Designing a minibinder against CNL1

The target is biogenesis of lysosome-related organelles complex 1 subunit CNL1, from Debaryomycetaceae.

Target sequence: MDEPSISHTTSSETDTSARIDDLHPIELAAHSLLTGPLDTLSDNFESLNQSQIILLTRLRVIENRLKTFKQLVESNDISEKQLLAQFNKIKDLTDRINRCLKLLDKIDSRISRLDD

Starting minibinder, 63 residues: SLEEIVEEYIEALNEMKRLFKELEEEANSKNISLKKVKEILDEANKVVKRLVKLREELIEELS

This is the structural model for those sequences.
């Protein structure tokens, strides 16, 4: 009486995607943990960059509208002196926001270095 | 922590957006109030000083 044969169902077909599909669940969870926070941080920095550009654009529009108002104010008026002080505040705000925006460019470079 | 610094930075930018919206509305008004313009810009200056401090903290955290 011959015994039933033992089946060899092993077939190997090797390509790069098969390696990824064979990852252990713990390895997949660890990989997700490491990449998730970096993606969130990168999205947050992009949002900060866009917000700062919008703020600079809005400040330029506001400055232009106040410049039109300045033309209606007579020379040596207390109102003109007060308005000139506000233009100086706008310039300082613009300079400070631009410096913050340049920081985000440096952070993007550092994040790229970490991915290497 | 880096996440806390980023969250505070986002909050400060949102406050700046609110202040700039108010300032634009005043700049578009028929009778611009220089007192109100000054008040909004004074508050915006306080918030931007906070942004600068957060920028410095962010640089230090990433060092």
């Amino acid at each position: 009486m011959d015994e039933p044969s033992i089946s060899h169902t092993t077939s190997s077909e090797t390509d790069t995607s098969a390696r990824i599909d064979d990852l252990h669940p713990i390895e997949l969870a660890a990989h997700s943990l490491l990449t998730g926070p970096l993606d969130t941080l990168s999205d947050n920095f992009e949002s900060l960059n866009q917000s700062q550009i919008i703020l600079l654009t809005r400040l330029r529009v506001i400055e232009n509208r106040l410049k039109t108002f300045k033309q209606l104010v007579e020379s040596n008026d207390i109102s003109e002196k007060q308005l000139l002080a506000q233009f100086n505040k706008i310039k300082d705000l613009t300079d400070r926001i631009n410096r913050c925006l340049k920081l985000l460019d440096k952070i993007d470079s550092r994040i790229s270095r970490l991915d290497d | 922590s880096l996440e806390e610094i980023v969250e505070e930075y986002i909050e400060a930018l949102n406050e700046m957006k609110r202040l700039f919206k108010e300032l634009e509305e005043e700049a578009n008004s028929k009778n611009i109030s220089l007192k109100k313009v000054k008040e909004i810009l004074d508050e915006a200056n306080k918030v931007v000083k906070r942004l600068v401090k957060l920028r410095e903290e962010l640089i230090e955290e990433l060092s």

All structures and binding effects described here are computed predictions, not measurements.

The first variant makes the edits K17Q, L23V, V37L and L62Q in the starting binder, our initial reference, which has no reliably modelled position on the target and so no contacts to read. In terms of predicted binding, the set is a step backward. The variant cannot be placed reliably either, so structure does not explain the loss.

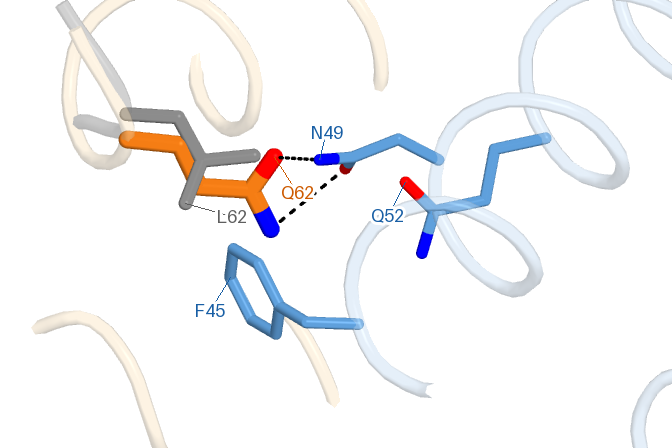
L62Q near target F45, N49 and Q52, with the old binder overlaid on the new pose; the old side chain is gray, the new one orange and target residues blue. Dashes in these pictures mark polar contacts in a single prediction; a bond that most other predictions lack is treated as absent in the text.

Returning to the start, still without contacts to consult, we take L13D in the binder's first helix with L58I and I59D in its second. Following these edits, the complex shows improved predicted binding, and the variant becomes the reference. A defined interface now appears. Binder D13 lies against target L48 and hydrogen-bonds to S51, while binder I58 meets target F45 and I107. Binder D59 touches target L103 and makes a salt bridge and a backbone hydrogen bond with target R110. The aspartates may fix the alignment of the helices by finding specific polar partners, though no edit is tested alone.

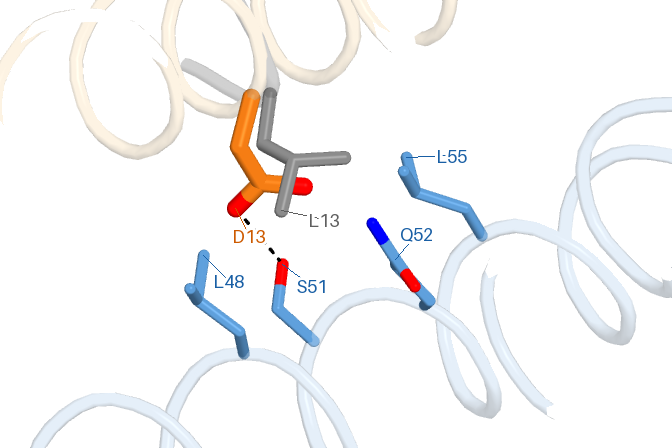
L13D beside target L48, S51, Q52 and L55.

Next come V6Y, E24F, L34I and L41Y. In the reference, binder V6 touches target L41, N44 and F45, and binder E24 pairs with target R58. Binder L34 rests on target F69, S79 and L83, and binder L41 on target Q86, K89 and I90. The edits yield a binder expected to grip far less firmly, and its placement becomes uncertain. Three new aromatic rings may crowd the interface, and one also removes a salt bridge.

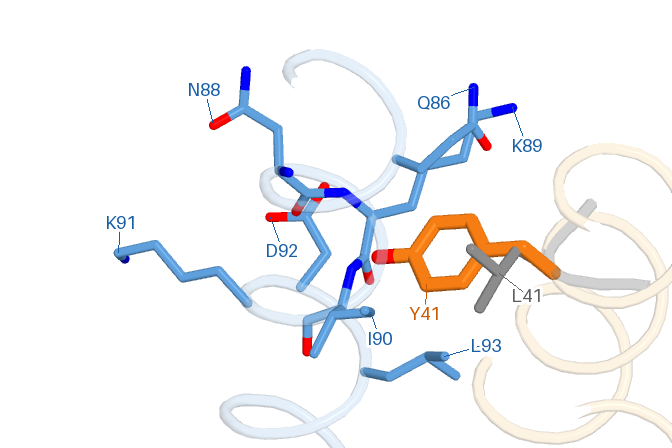
L41Y overlaid on the reference pose, near target Q86, K89, I90 and L93.

Consider K17L, K38S, V48L and L62E. Binder K17 only grazes target S51, L55 and R58, and binder K38 touches target Q86, close to the like charge of K89. Binder V48 meets target L93 and R96, and binder L62 meets target I107. These edits in the binder weaken predicted binding and leave no dependable pose. Any relief of repulsion at position 38 seems outweighed, perhaps by a charge placed against the hydrophobic target I107.

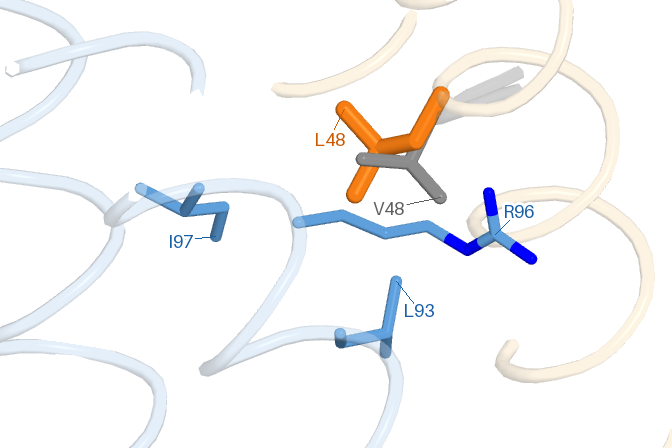
V48L beside target L93, R96 and I97.

Another variant combines Y9L, I10V, K38R and K49A. Binder Y9 and I10 both cover target L48, and the tyrosine hydrogen-bonds to target Q52. The two lysines sit near target K89 and R96, respectively. It seems from the model that this set, placed in the reference, is strongly unfavorable to binding. No trustworthy contacts remain to inspect, but the smaller side chains plausibly cover target L48 less well, and leucine cannot replace the tyrosine's hydrogen bond.

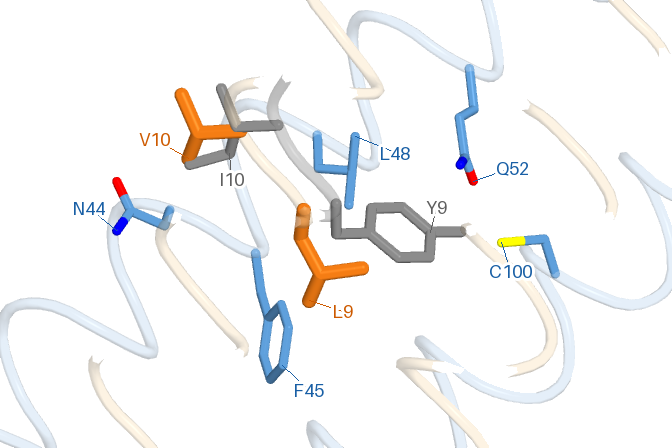
Y9L and I10V with target N44, F45, L48, Q52 and C100.

The pair D13N and K17V changes the binder aspartate that hydrogen-bonds to target S51 and the lysine that brushes target S51, L55 and R58. According to the prediction, the pair makes the binder much worse at holding the target, and the pose is no longer well defined. Asparagine can still hydrogen-bond, so the aspartate's charge may matter. Alternatively, valine, a poor helix former, may unsettle the first helix.

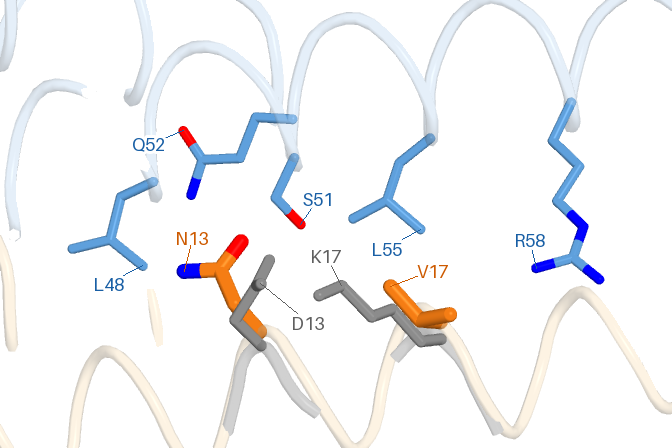
D13N and K17V overlaid on the reference pose, near target L48, S51, Q52, L55 and R58.

Now take K17Q, A44N and V52Q. Binder K17 is peripheral, whereas binder A44 sits against target L93 and binder V52 against target R96. In terms of predicted binding, this is a large step backward, with no reliable docking. A likely cost is that two small nonpolar side chains become amides, which need hydrogen-bond partners when shielded from water.

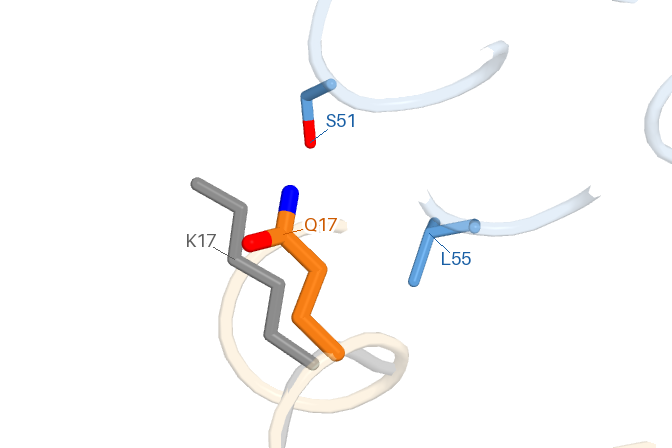
K17Q overlaid on the reference pose, near target S51 and L55.

The edits Y9V, V37T, A44Y and L62Y span both helices. The old residues contact, in order, target L48 and Q52, target L66 and Q86, target L93, and target I107. Following these edits, the complex shows severely impaired binding in the prediction, and its arrangement is uncertain. The loss of the ring and hydroxyl at binder position 9 could be responsible, as could a tyrosine forced into an alanine's space.

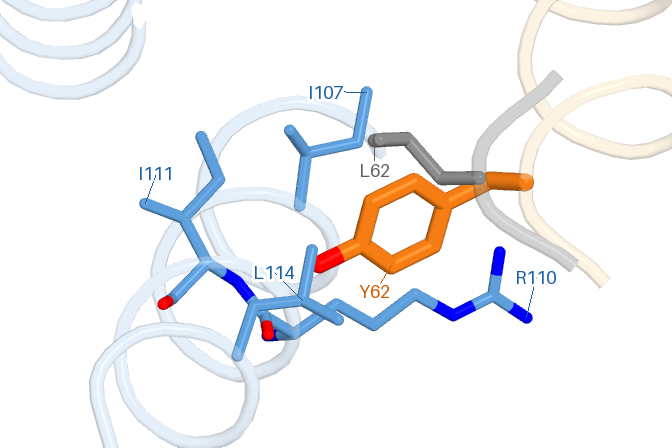
L62Y overlaid on the reference pose, near target I107, R110, I111 and L114.

We turn to Y9W, I32V, K49R and D59T. Binder Y9 bonds to target Q52, and I32, in the binder's loop, touches target L66 and F69. Binder K49 lies beside target R96, and binder D59 pairs with target R110. The edits yield a binder predicted to grip less firmly, without a settled pose. Charge offers one explanation: threonine gives up the salt bridge, while arginine retains the repulsion with target R96.

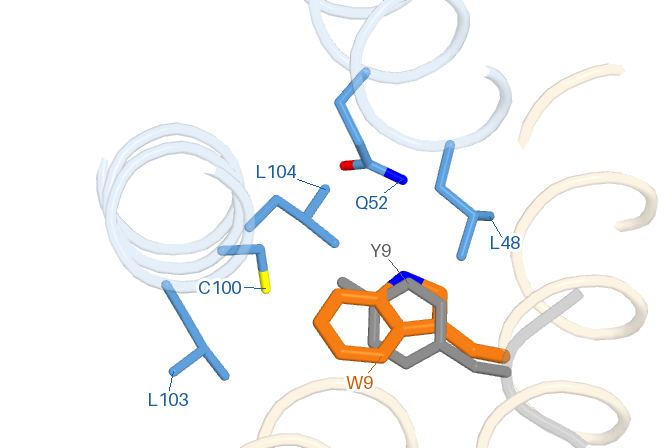
Y9W among target L48, Q52, C100, L103 and L104.

The next variant carries M16L, A27D, N28W and A44V. Binder M16, A27 and A44 touch target L55, L66 and L93, respectively, and binder N28 hydrogen-bonds to target R65. These edits in the binder weaken computed binding, and the model cannot place the variant with confidence. An acid facing a leucine and the removal of a polar partner for target R65 are both possible causes.

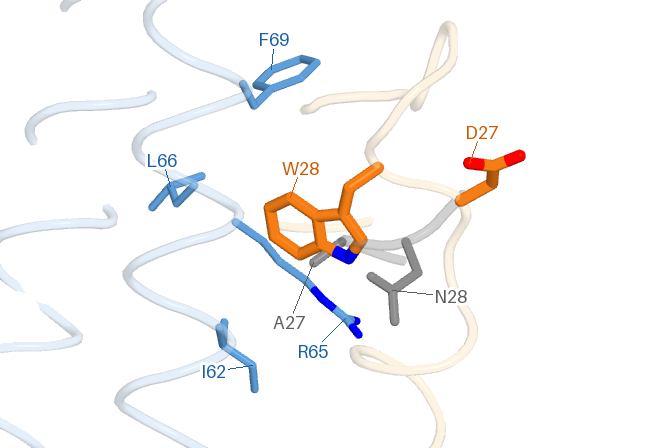
N28W and A27D with target I62, R65, L66 and F69.

Now consider I10W, N45D, K49D and R55L. Binder I10 touches target L48, and binder N45 touches target L93. Binder K49 lies against target R96, while binder R55 rests on target C100 and L103, close to R99. It seems that these edits, placed in the reference, are highly favorable to predicted binding, and all four are carried forward.

Binder W10 covers target S47 and L48 and hydrogen-bonds to N44. Binder D45 and D49 each form a salt bridge with target R96, although D45 also approaches the like charge of target D92. Binder L55 fits against target C100, L103 and L104, and binder D59 gains a salt bridge to target K106. This stretch of the target has basic residues flanking a hydrophobic strip, so trading two positive side chains for an acid and a leucine probably suits it. The tryptophan may contribute too, and the shares cannot be separated.

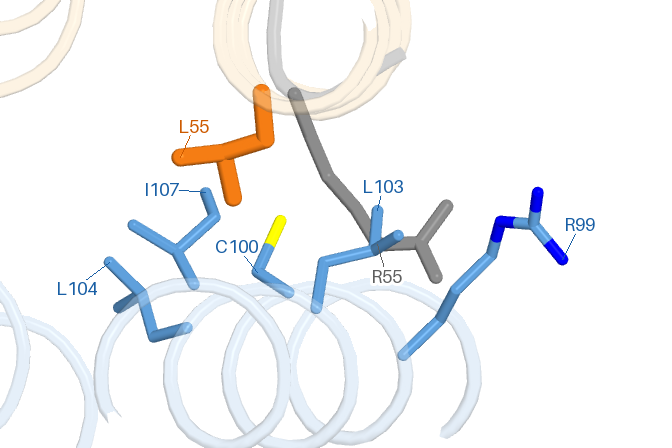
R55L with target R99, C100, L103, L104 and I107.

On this new reference come E56W and I58V. Binder E56 forms a salt bridge with target R99, and binder I58 contacts target F45 and I107. According to the prediction, the pair makes the binder about as good as before at holding the target, and the reference stays. Binder W56 now leans on target L103, while V58 keeps the isoleucine's partners. New nonpolar contact may offset the lost salt bridge, or both edits may simply matter little.

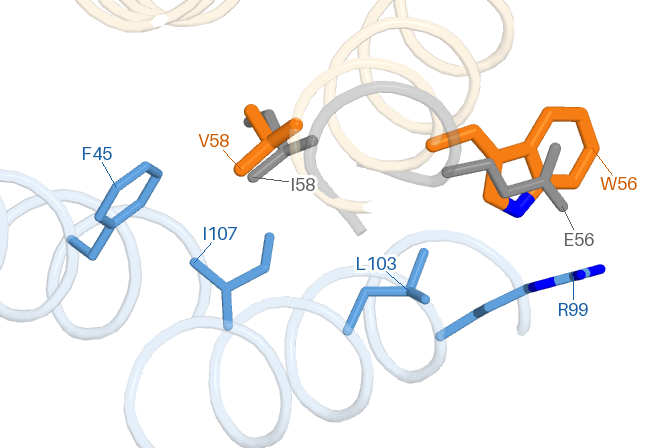
I58V and E56W with target F45, R99, L103 and I107.

The pair A44L and L51V enlarges a side chain touching target L93 and shrinks one that only skims target Q52 and C100. In terms of predicted binding, it is a step backward. Binder L44 still meets target L93, and binder V51 still skims target C100. Farther away, binder F20 loses contact with target R58 and I97, and binder A27 loses a backbone hydrogen bond to target R65. Repacking may therefore shift the first helix against the target.

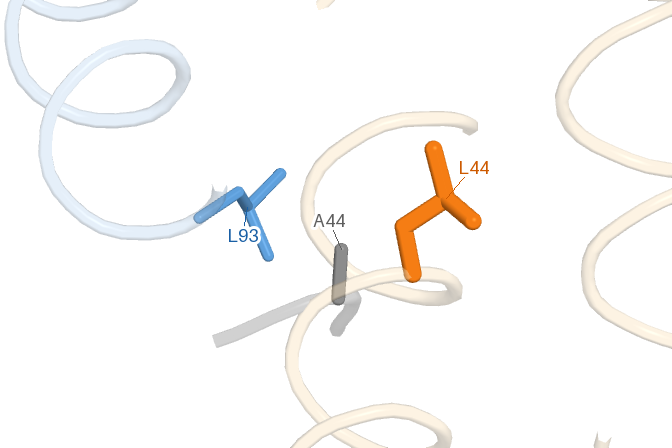
A44L beside target L93.

Next are W10T, D13W, F20I and K38I. Binder W10 engages target N44, S47 and L48, and binder D13 hydrogen-bonds to target S51 and Q52. Binder F20 nestles among target L55, R58, L59 and I97, and binder K38 touches target Q86. Following these edits, the modelled complex shows impaired binding. Binder W13 spreads over target L48, S51, Q52 and L55, and binder I38 adds target Q82. However, binder T10 hardly reaches target L48, and binder I20 keeps only target L55 and L59. The added contacts apparently do not repay the loss of two well-placed aromatic side chains.

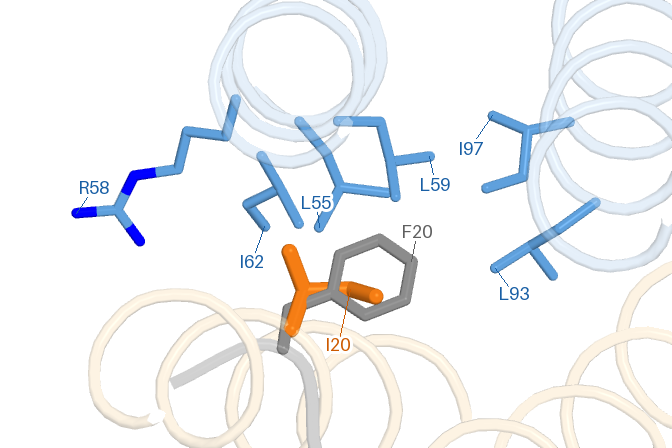
F20I among target L55, R58, L59, I62, L93 and I97.

Now take D45N and V48S. Binder D45 pairs with target R96 but sits near target D92, and binder V48 touches target L93 and R96. The edits yield a binder expected to grip more firmly, and it becomes the reference. Binder N45, the starting residue restored, hydrogen-bonds to target R96 and to the backbone of target K89 and L93, and also lies against L93. Binder S48 stays in touch with target R96. A neutral amide plausibly keeps a polar link to the arginine without repelling target D92, although the smaller serine may also help the helices settle together.

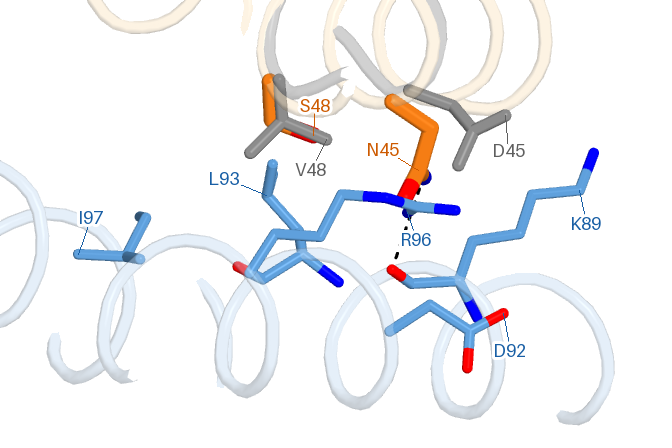
D45N and V48S with target K89, D92, L93, R96 and I97.

The edits L41S, S48I and L55W all fall on the second helix. Binder L41 contacts target Q86, K89 and I90, binder S48 contacts target R96, and binder L55 lies among target C100, L103, L104 and I107. These edits in the binder greatly weaken predicted binding, and no credible pose emerges. Serine probably leaves a gap at position 41, while tryptophan may overfill the site at position 55.

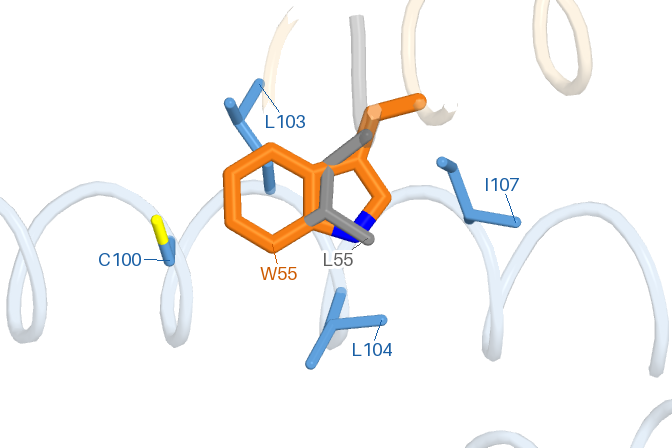
L55W with target C100, L103, L104 and I107.

Another variant combines W10T, D49K, L55K and D59I. Binder W10 covers target N44, S47 and L48, and binder L55 occupies the patch around target C100. Binder D49 pairs with target R96, and binder D59 with target K106 and R110. It seems that the set, placed in the reference, is very unfavorable to computed binding. Binder T10 makes only glancing contact with target L48, and binder K49 puts a positive charge beside target R96. Binder K55 hydrogen-bonds to the backbone of target C100 but loses L104, and binder I59 touches target L103, K106 and I107 with no salt bridges. Poorer charge matching and thinner packing probably both contribute.

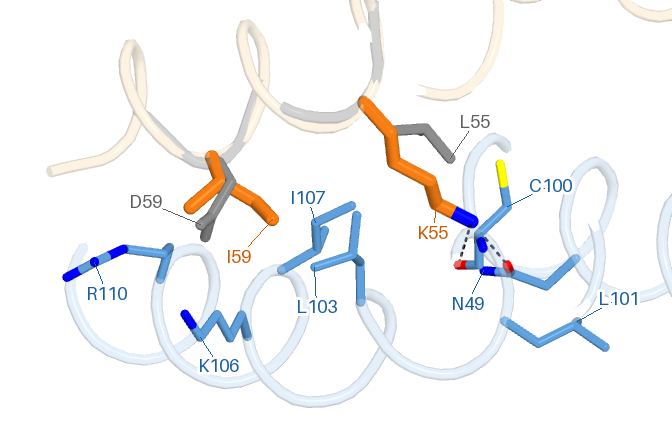
L55K and D59I near target C100, L103, K106, I107 and R110.

Consider F20Y, I32V, D42E and V52W. Binder F20 now sits among target L55, R58, L59 and L93, and binder I32 meets target L66 and F69. Binder D42 forms a salt bridge with target K89, and binder V52 touches target R96 and R99. According to the prediction, these edits make the binder far worse at holding the target, and its position becomes unreliable. The bulk of W52 is one suspect, but the modest-looking F20Y could also be costly if it buries a hydroxyl among leucines.

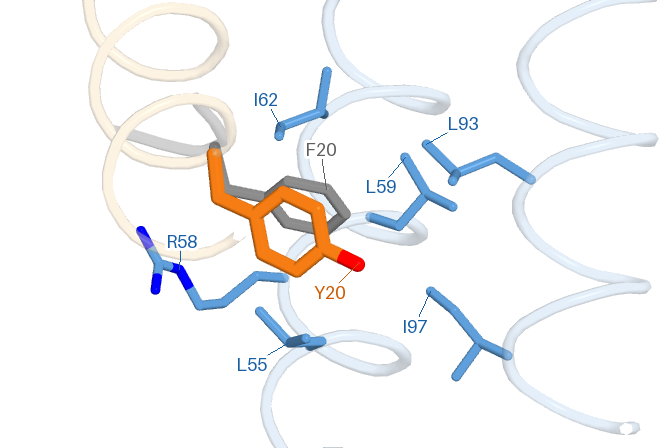
F20Y overlaid on the reference pose, among target L55, R58, L59, I62, L93 and I97.

The edits F20I, E24N and N28D run along the first helix. Binder F20 reaches target L55, R58, L59 and L93, binder E24 pairs with target R58 and touches I62, and binder N28 just brushes target R65. In terms of predicted binding, this is a large step backward. Binder D28 gains a salt bridge to target R65, but binder N24 keeps only target I62, and binder I20 no longer reaches target L93. The new ion pair apparently cannot make up for losing both the pair with target R58 and the ring's reach.

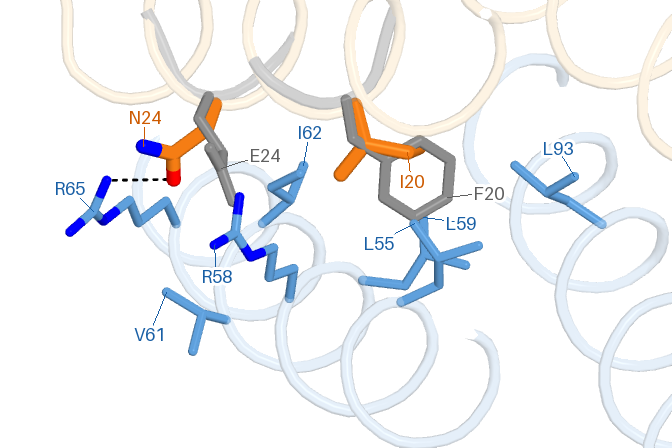
F20I and E24N near target L55, R58, L59, I62, R65 and L93.

The best design overall is therefore the reference established by D45N and V48S, which is predicted to bind far better than the start and has a confidently modelled interface. It differs from the start by I10W, L13D, V48S, K49D, R55L, L58I and I59D.

Final sequence: SLEEIVEEYWEADNEMKRLFKELEEEANSKNISLKKVKEILDEANKVSDRLVKLLEEIDEELS

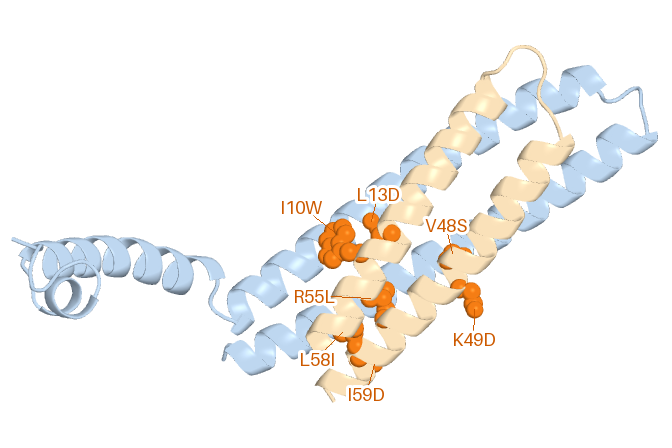
The whole final complex, with the target pale blue, the binder pale orange and side chains that differ from the start as orange spheres.

What does this target want from a binder? Because the edits come in groups, preferences at single positions are inferences. The predictions favor a long hydrophobic face, with aromatic binder residues Y9 and W10 over target L48, and F20 among target L55, L59 and L93. Medium-sized aliphatic side chains continue that face: binder I32 and L34 at target F69, binder L41 at target I90, binder L55 at target C100, L103 and L104, and isoleucine or perhaps valine at binder position 58 against target F45 and I107.

Along the edges, the predictions favor acids opposite the target's basic residues, with binder E24, D42 and D49 facing target R58, K89 and R96, respectively, and binder D59 facing target K106 and R110. The salt bridge from binder E56 appears replaceable. Binder D13 supplies hydrogen bonds to target S51 and Q52, and the neutral binder pair N45 and S48 is preferred where target D92 neighbors R96.

The predictions argue against positive charges at binder positions 49 and 55, against shrinking the aromatics at 9, 10 and 20, and against giving up the acids at 24 and 59. Every variant that enlarges binder A44 also fares worse, so a small side chain is the safer choice against target L93.